The target is the TnpV protein from Eubacteriales.

Target sequence: MKNETTVRTEIHYAQVRDYQLPLLTLPQTDNHEPLGKYARMYRTYLKTQRPVLYSRMLLNGSLWPHLQDVQKTACEWLERTMTNLLDKYPAPDKERAQLLWVAHMNGLKAQAEEVVVREVVYTE

Starting antibody Fv, each chain numbered sequentially: VH: QVQLVQSGAEVKKPGASVKVSCKAFGYGGRALIIHWVRQAPGQGLEWVGWIIFELDIANYAQKFQGRVTMTRDTSISTAYMELSRLRSDDTAVYYCARMIVSIPGSNTFDYWGQGTMVTVSS VL: DIQMTQSPSSVSASVGDRVTIACRASQSISKRLNWYQQRPGKAPQLLIYAASNLQSGVPSRFSGSGSGTDFTLTINSLQPEDFATYYCQQNTGFLATFGGGTKLEIK

Here is the predicted structure of the unmutated complex.
Amino acid sequence: MKNETTVRTEIHYAQVRDYQLPLLTLPQTDNHEPLGKYARMYRTYLKTQRPVLYSRMLLNGSLWPHLQDVQKTACEWLERTMTNLLDKYPAPDKERAQLLWVAHMNGLKAQAEEVVVREVVYTE
Amino acid sequence: QVQLVQSGAEVKKPGASVKVSCKAFGYGGRALIIHWVRQAPGQGLEWVGWIIFELDIANYAQKFQGRVTMTRDTSISTAYMELSRLRSDDTAVYYCARMIVSIPGSNTFDYWGQGTMVTVSS
Amino acid sequence: DIQMTQSPSSVSASVGDRVTIACRASQSISKRLNWYQQRPGKAPQLLIYAASNLQSGVPSRFSGSGSGTDFTLTINSLQPEDFATYYCQQNTGFLATFGGGTKLEIK
Repeated sequence: MKNETTVRTEIHYAQVRDYQLPLLTLPQTDNHEPLGKYARMYRTYLKTQRPVLYSRMLLNGSLWPHLQDVQKTACEWLERTMTNLLDKYPAPDKERAQLLWVAHMNGLKAQAEEVVVREVVYTE
Repeated sequence: QVQLVQSGAEVKKPGASVKVSCKAFGYGGRALIIHWVRQAPGQGLEWVGWIIFELDIANYAQKFQGRVTMTRDTSISTAYMELSRLRSDDTAVYYCARMIVSIPGSNTFDYWGQGTMVTVSS
Repeated sequence: DIQMTQSPSSVSASVGDRVTIACRASQSISKRLNWYQQRPGKAPQLLIYAASNLQSGVPSRFSGSGSGTDFTLTINSLQPEDFATYYCQQNTGFLATFGGGTKLEIK
């Protein structure tokens, strides 16, 4: 059977064990890019905390585009939040204090990511 | 059921500053992200900027950069917008609104304050 | 920054008419567009989110469509309470950009 790719194909497969086998009725998307971190976190969230919604989105073909939208949104929020945090809390000179620079950047990223994940990924 | 309650109307002279408050009730465990939007009489909605309470960081529309400061007081769940060097064309109703993700990938302003009229006149 | 162009700036219509309001983004925003209704003297209220989803409590005579750069709000069979100003708003990232508004007036 097919493929992967490109066409309104049918579908029919994966009978793995935890197979969720949507075969004929699952619309194939044309995007096979790997999921980013936040998209994977959101997919796990949906599967465990919102299983009815997850199944509905999977069956009507909207899951993959939605996961990509979550990834894009989370990255946009993270970038903007990091920019504003760095304006308020400037980093030390990387060349002269590299370990302090790494600690500073990691600390700000952790703060930004906590807000981004809570507001974009774990939407309850 | 989130509620946003704003401070009362202000009348100011050109060159002065105004500070509008927005107190949030019932917002639960979500991060509180407050946007400020203004509307001059008979005109459309104009975005001013936002503040994220938890991080105490703000971002301003380019038009207001250098004249606006957004702050907050977490002990009373209140956001503030201060606009300095007021001009007559700053006369407007100033709204605060909470932003949330209404579905993943889509942000909305689901709760709005009642608005604060700021009048700048000689 | 993304610019939102809304047209027309005003429209006169009668109760029972069908009205269509357009909104265009300067670059693709997928379906990340909201519509708000503002009645005189009141704060805006969310009407439609993600281009086509009706907010809870919004009558079915309202509908939204579009993707990418071109979006429309349609009101079927206008009612007296629908005479208000309507705004589109893009929600890409943290930036909020509103269209210029469309005032819907009774003819």

All structures and binding effects described here are inferred by computation, not observed in experiments.

Trial 1 makes the light-chain change G93F, at a glycine that only grazes target Glu76. If this change is applied, predicted binding goes down, and the start remains the incumbent, the best design so far. The variant has no reliable modelled pose, so crowding by the new ring is only a possible cause.

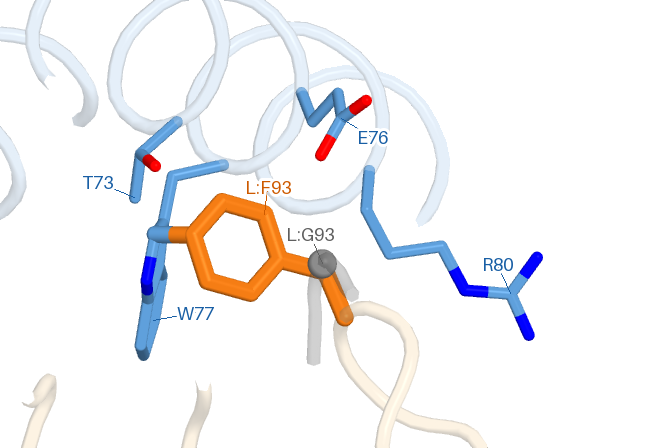
Light G93F near target Glu76, Trp77 and Arg80, with the old residue gray, the new one orange and the target's residues blue. These views use one predicted model apiece and draw its polar contacts as dashes; a bond that most other predictions lack is treated as absent in the text.

Trial 2, heavy P104S, replaces a CDR-H3 proline resting against target Tyr42, His66 and Val70. The predicted outcome is a loss of affinity, so proline stays. The complex cannot be modelled with confidence, but serine may offer too little nonpolar surface here.

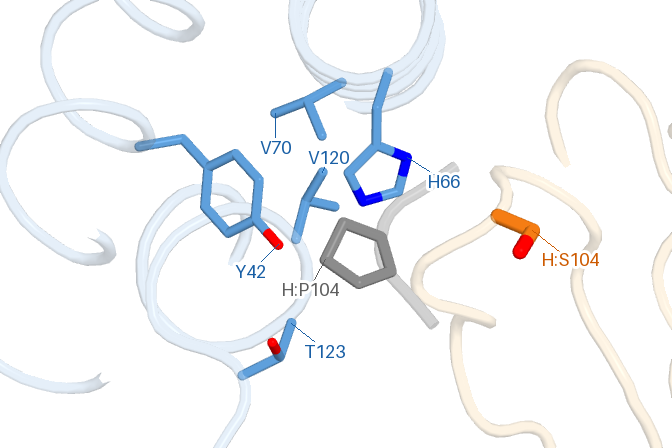
Heavy P104S, laid onto the incumbent's pose, beside target Tyr42, His66 and Val70.

For trial 3, consider heavy M99G, which removes a side chain touching target Trp77. Relative to the incumbent, computed affinity is lowered, and the change is dropped. No dependable pose emerges; glycine might leave a cavity or loosen the base of CDR-H3.

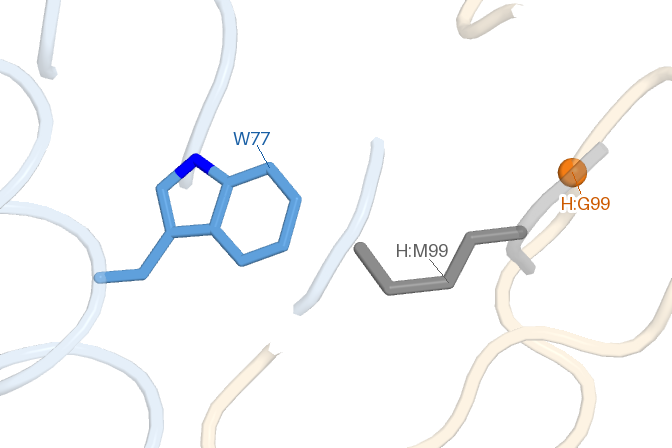
Heavy M99G next to target Trp77.

Trial 4 is heavy I57Y, where the CDR-H2 isoleucine lies against target Thr81, Asn84 and Leu85. With tyrosine there, predicted binding falls sharply, so isoleucine is retained. The new geometry is uncertain, but a helical patch that suits a compact aliphatic group plausibly has no room for a phenol ring.

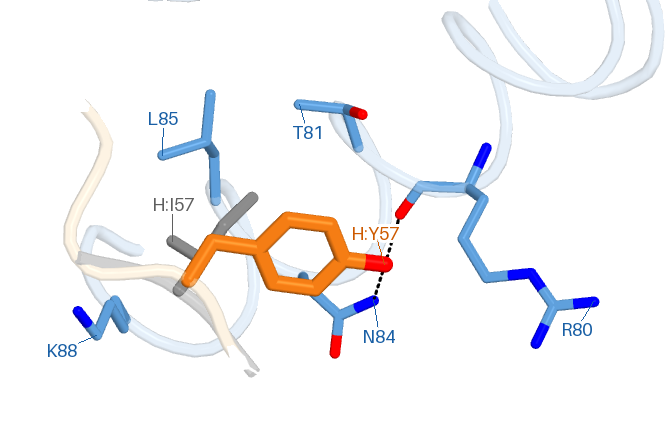
Heavy I57Y with target Thr81, Asn84 and Leu85.

Trial 5, heavy L55I, alters a leucine in contact with target Gln111 and Val115. The prediction is a loss of affinity, and leucine stays. There is no trustworthy pose to inspect. Since the two residues are isomers, the cost probably comes from shape, with the branch moved closer to the backbone.

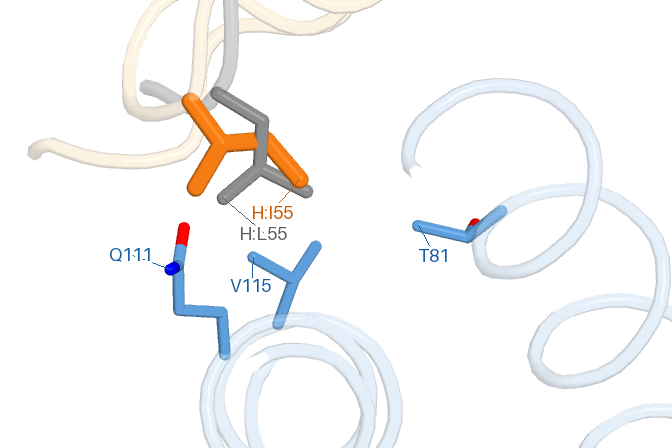
Heavy L55I near target Gln111 and Val115.

In trial 6, consider light F94M, at a CDR-L3 phenylalanine lying against target Trp77 and Arg80. Predicted affinity is greatly raised, and the variant becomes the incumbent. Methionine touches the same two residues, while the light Gly93 backbone gains a hydrogen bond to target Arg80 and heavy Asn59 meets target Asn84. A flexible side chain may preserve the nonpolar contact while letting its neighbours settle better than a rigid ring allows.

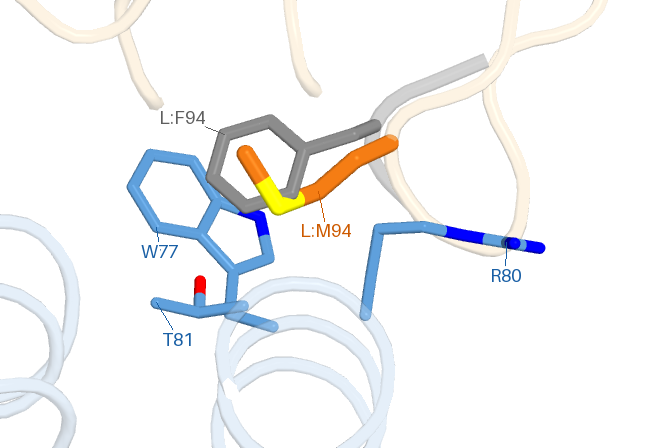
Light F94M with target Trp77, Arg80 and Thr81.

Trial 7 applies heavy F109K to a CDR-H3 residue with no persistent target contact. When lysine takes this place, modelled binding goes up, and the change is carried forward. The lysine makes no lasting contact either, so its effect seems indirect. Target Glu119 gains a salt bridge from heavy Arg98 and packing from heavy Ile33, losing its bonds to heavy Arg30 and Ala31. Heavy Ile52 also reaches target Val115, while heavy Met99 leaves target Trp77.

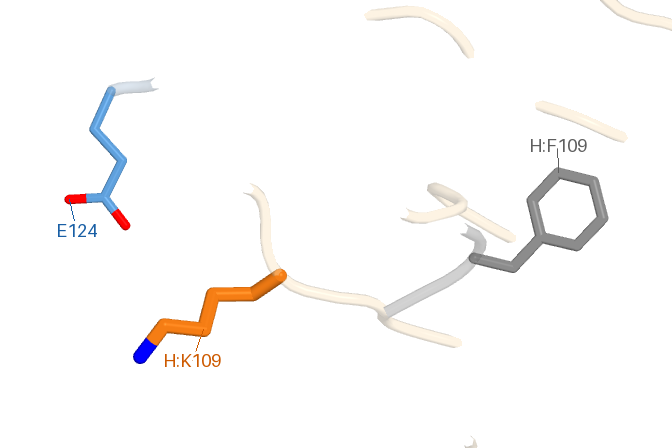
Heavy F109K near target Glu124, with the earlier binder laid onto the new pose.

Trial 8, heavy I33N, puts an amide where isoleucine touches target Trp77 and Glu119. The predicted result is a loss of affinity, and the incumbent stands. Asparagine hydrogen-bonds to Glu119 but gives up Trp77, and several other contacts shift. The polar bond probably fails to repay the lost nonpolar cover on the indole ring.

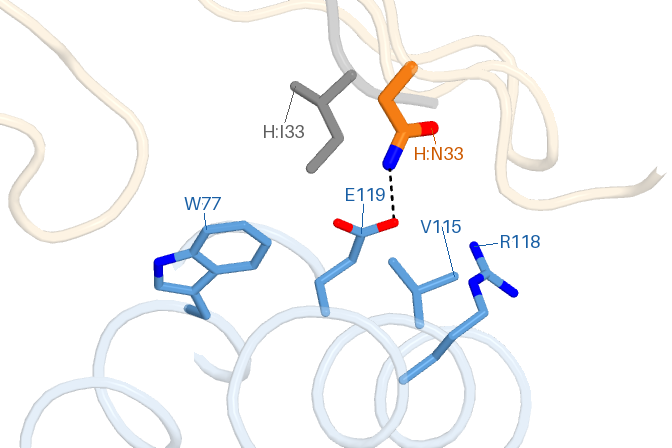
Heavy I33N beside target Trp77 and Glu119.

For trial 9, consider light G93F again, now that the glycine backbone hydrogen-bonds to target Glu76 and Arg80. Expected affinity is lowered, so glycine stays. Phenylalanine keeps the Arg80 bond but trades the Glu76 bond for packing, and light Ser30 loses its bond to target Asp69. The added bulk may displace a closely fitted loop.

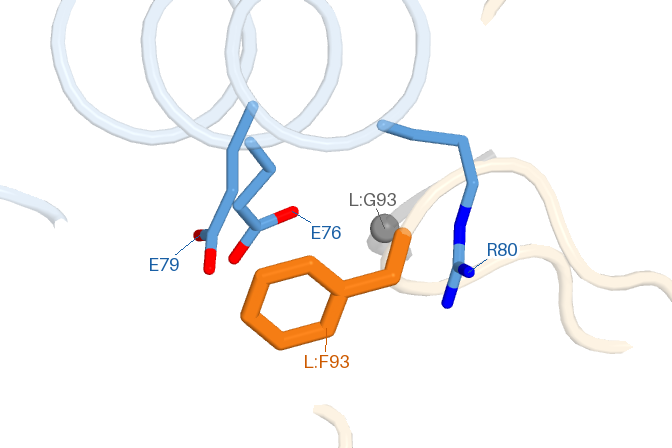
Light G93F with target Glu76, Glu79 and Arg80.

Trial 10 is heavy I103H, at an isoleucine contacting target Val70 and Thr73. If histidine is substituted, predicted binding stays about flat, and the incumbent is kept. The ring meets target Tyr42, His66 and Val70 and hydrogen-bonds to the Val120 backbone. Heavy Pro104 meanwhile loses its backbone bond to target Tyr42, which may offset those gains.

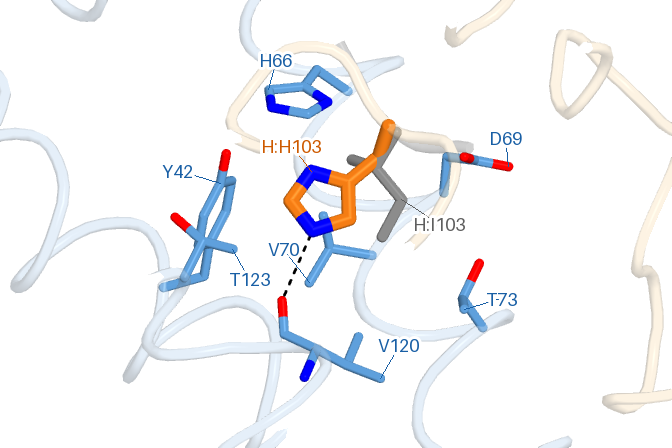
Heavy I103H among target Tyr42, His66, Val70 and Val120.

Trial 11, light R32P, removes an arginine that forms a salt bridge with target Glu76, hydrogen-bonds to Thr73 and presses against the like-charged Lys72. The predicted outcome is essentially no change in affinity, so arginine remains. Proline holds no stable contact with the target. Relief of charge repulsion may balance the lost bonds.

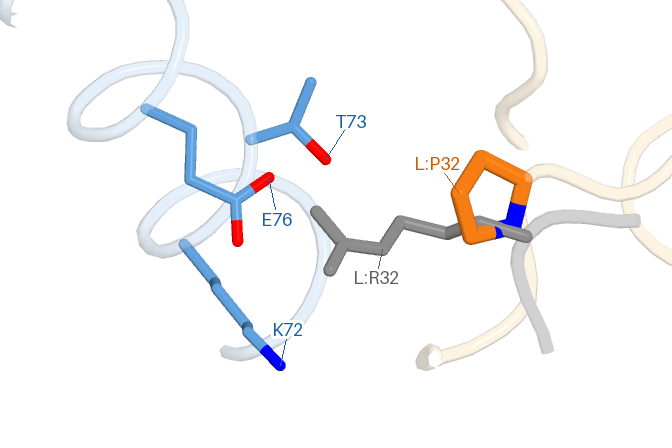
Light R32P near target Lys72, Thr73 and Glu76.

In trial 12, consider heavy G105E, at a glycine whose backbone bonds to target Arg50. Computed affinity is neither clearly raised nor lowered, and the change is set aside. Glutamate instead pairs with target Arg56 and touches Leu53 and Met57, while heavy Ile57 loses target Thr81. The new salt bridge may only just repay the lost contacts and the cost of stripping water from its charges.

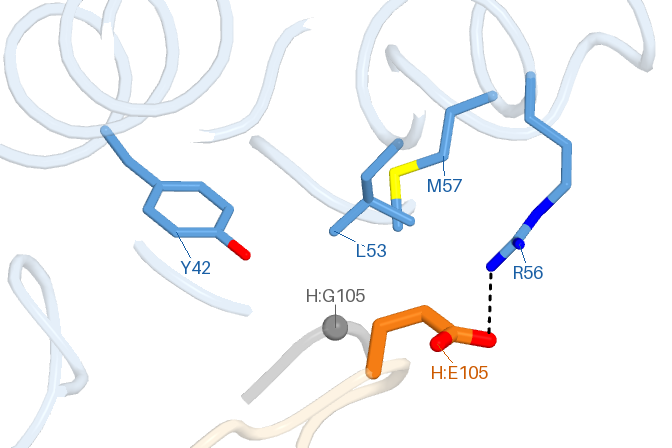
Heavy G105E with target Leu53, Arg56 and Met57.

Trial 13 is heavy P104T; the proline now touches target His66 and bonds through its backbone to Tyr42. With threonine, predicted binding stays roughly level, and proline is retained. Threonine lies against target Thr123, and heavy Ser106 gains a backbone bond to target Glu124 as heavy Gly105 loses its bond to target Arg50. Threonine's methyl group may supply packing that serine lacks, although the two are tested in different backgrounds.

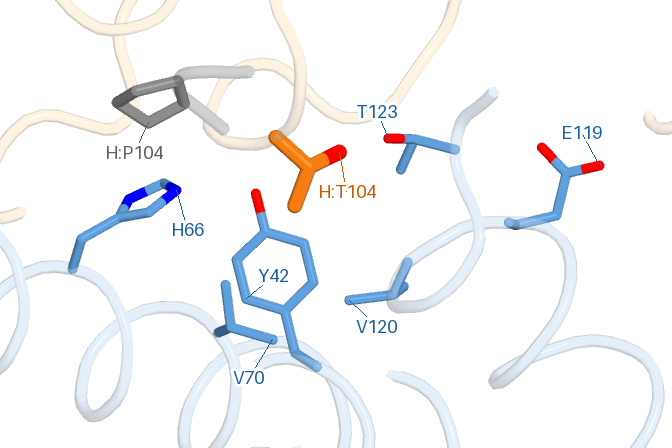
Heavy P104T near target Tyr42, His66 and Thr123, with the earlier binder laid onto the new pose.

Trial 14, light S30G, removes a CDR-L1 serine that hydrogen-bonds to target Asp69. The predicted outcome is a gain of affinity, making this the incumbent. Glycine scarcely reaches Asp69, but heavy Ile103 exchanges target Thr73 for Tyr42 and Asp69, and heavy Pro104 gains target Met57. Light Arg32 also no longer sits close to target Lys72. Glycine's backbone freedom may let both loops seat better, with less repulsion.

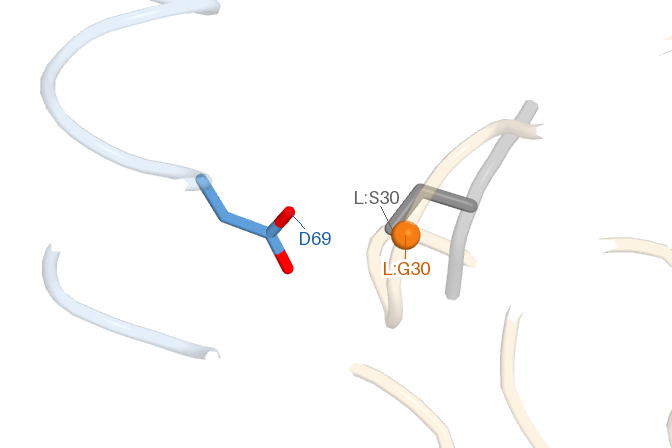
Light S30G beside target Asp69.

For trial 15, consider heavy I103R, where isoleucine now nestles among target Tyr42, Asp69, Val70 and Thr123. Relative to the incumbent, predicted affinity is lowered, and isoleucine stays. Arginine leaves all four to touch target Val120 and bond to its backbone. The histidine tolerated earlier makes that bond while still covering Tyr42 and Val70, which suggests that vacating this patch is the cost.

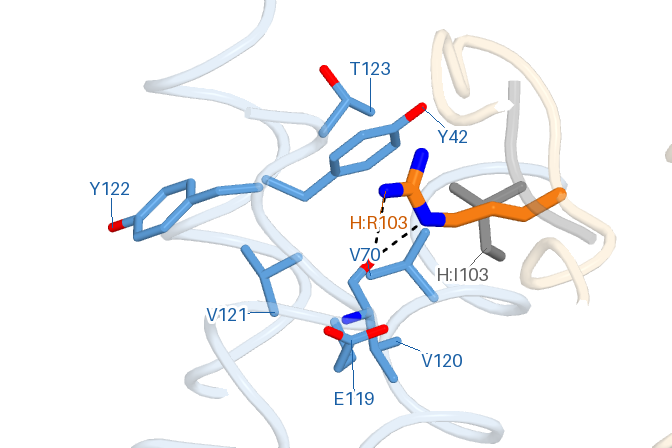
Heavy I103R with target Tyr42, Val70, Val120 and Thr123.

Trial 16 makes light A50Q, at a CDR-L2 alanine that just brushes target His66. If glutamine is introduced, modelled binding goes down, so alanine is kept. Glutamine hydrogen-bonds to target Asp69, but heavy Ile103 loses that residue, heavy Pro104 loses its bond to target Tyr42, and light Lys31 leaves target Pro65. The longer side chain seems to disturb more than it adds.

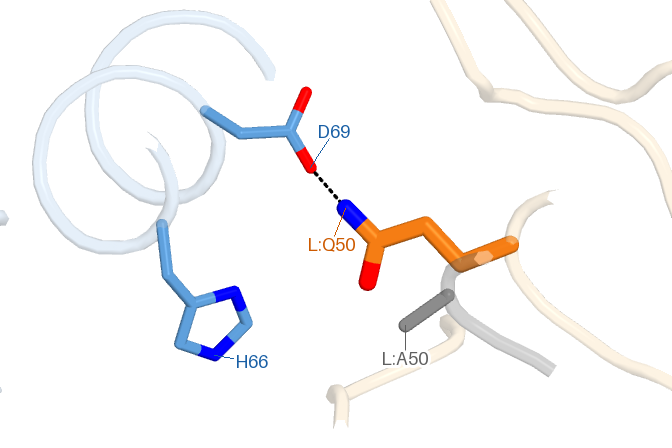
Light A50Q near target His66 and Asp69.

Trial 17, light G93W, replaces the glycine whose backbone bonds to target Glu76 and Arg80. The prediction is a large loss of affinity, and the incumbent stands. Tryptophan keeps both bonds and rests on target Glu76 and Glu79, so the local contacts do not explain the drop. Despite some gains elsewhere, heavy Ile57 loses target Thr81 and heavy Ile103 loses target Tyr42 and Asp69. As with phenylalanine, bulk here may unsettle the wider interface.

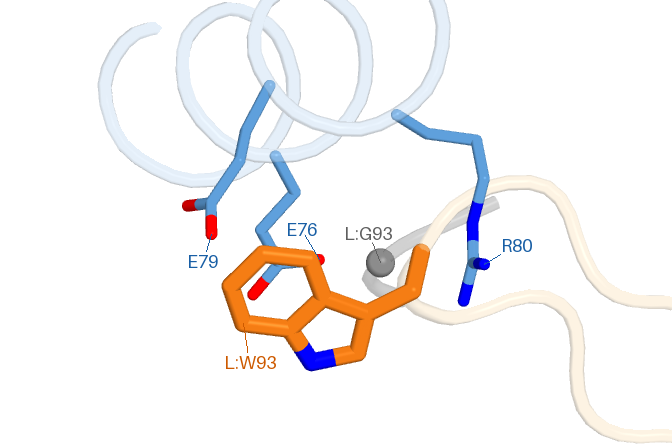
Light G93W with target Glu76, Glu79 and Arg80.

The best design overall is that of trial 14, which combines light F94M, heavy F109K and light S30G. It is predicted to bind far better than the start, and its interface is modelled with confidence.

Final sequence: VH: QVQLVQSGAEVKKPGASVKVSCKAFGYGGRALIIHWVRQAPGQGLEWVGWIIFELDIANYAQKFQGRVTMTRDTSISTAYMELSRLRSDDTAVYYCARMIVSIPGSNTKDYWGQGTMVTVSS VL: DIQMTQSPSSVSASVGDRVTIACRASQSIGKRLNWYQQRPGKAPQLLIYAASNLQSGVPSRFSGSGSGTDFTLTINSLQPEDFATYYCQQNTGMLATFGGGTKLEIK

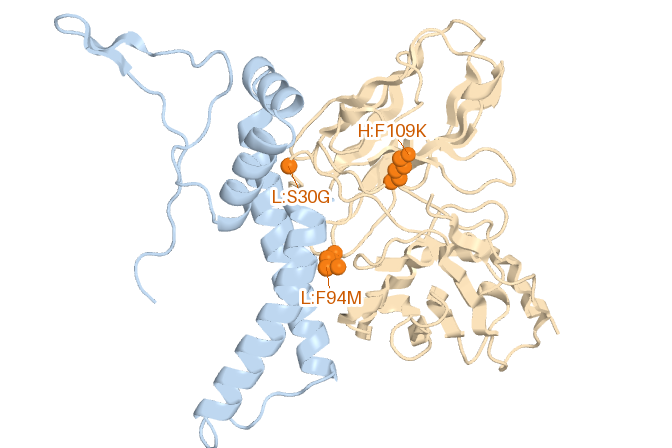
The final complex, with the target pale blue, the binder pale orange and the side chains that differ from the start as orange spheres.

Against this target, the predictions favor medium-sized nonpolar side chains fitted to its helices. Light Met94 and heavy Ile33 and Val101 cover target Trp77. Heavy Ile57 suits target Thr81, Asn84 and Leu85, and heavy Leu55 suits target Val115. Heavy Ile103 and Pro104 occupy the patch around target Tyr42, His66 and Val70, with histidine and threonine, respectively, tolerated.

Around this packing, the favored design pairs opposite charges: heavy Arg98 with target Glu119, heavy Glu54 with target Arg118, and heavy Asp56 with target Lys88, though none of these positions is varied. Small residues are preferred at light 30, 50 and 93, the last bonding through its backbone to target Glu76 and Arg80. Lysine is preferred to phenylalanine at heavy 109, apparently indirectly.

The predictions disfavor aromatic bulk at light 93, light 94 and heavy 57. In the heavy chain they also disfavor asparagine at 33, isoleucine at 55, glycine at 99, arginine at 103 and serine at 104. An added hydrogen bond or salt bridge tends to bring no predicted benefit when it displaces packing that already fits.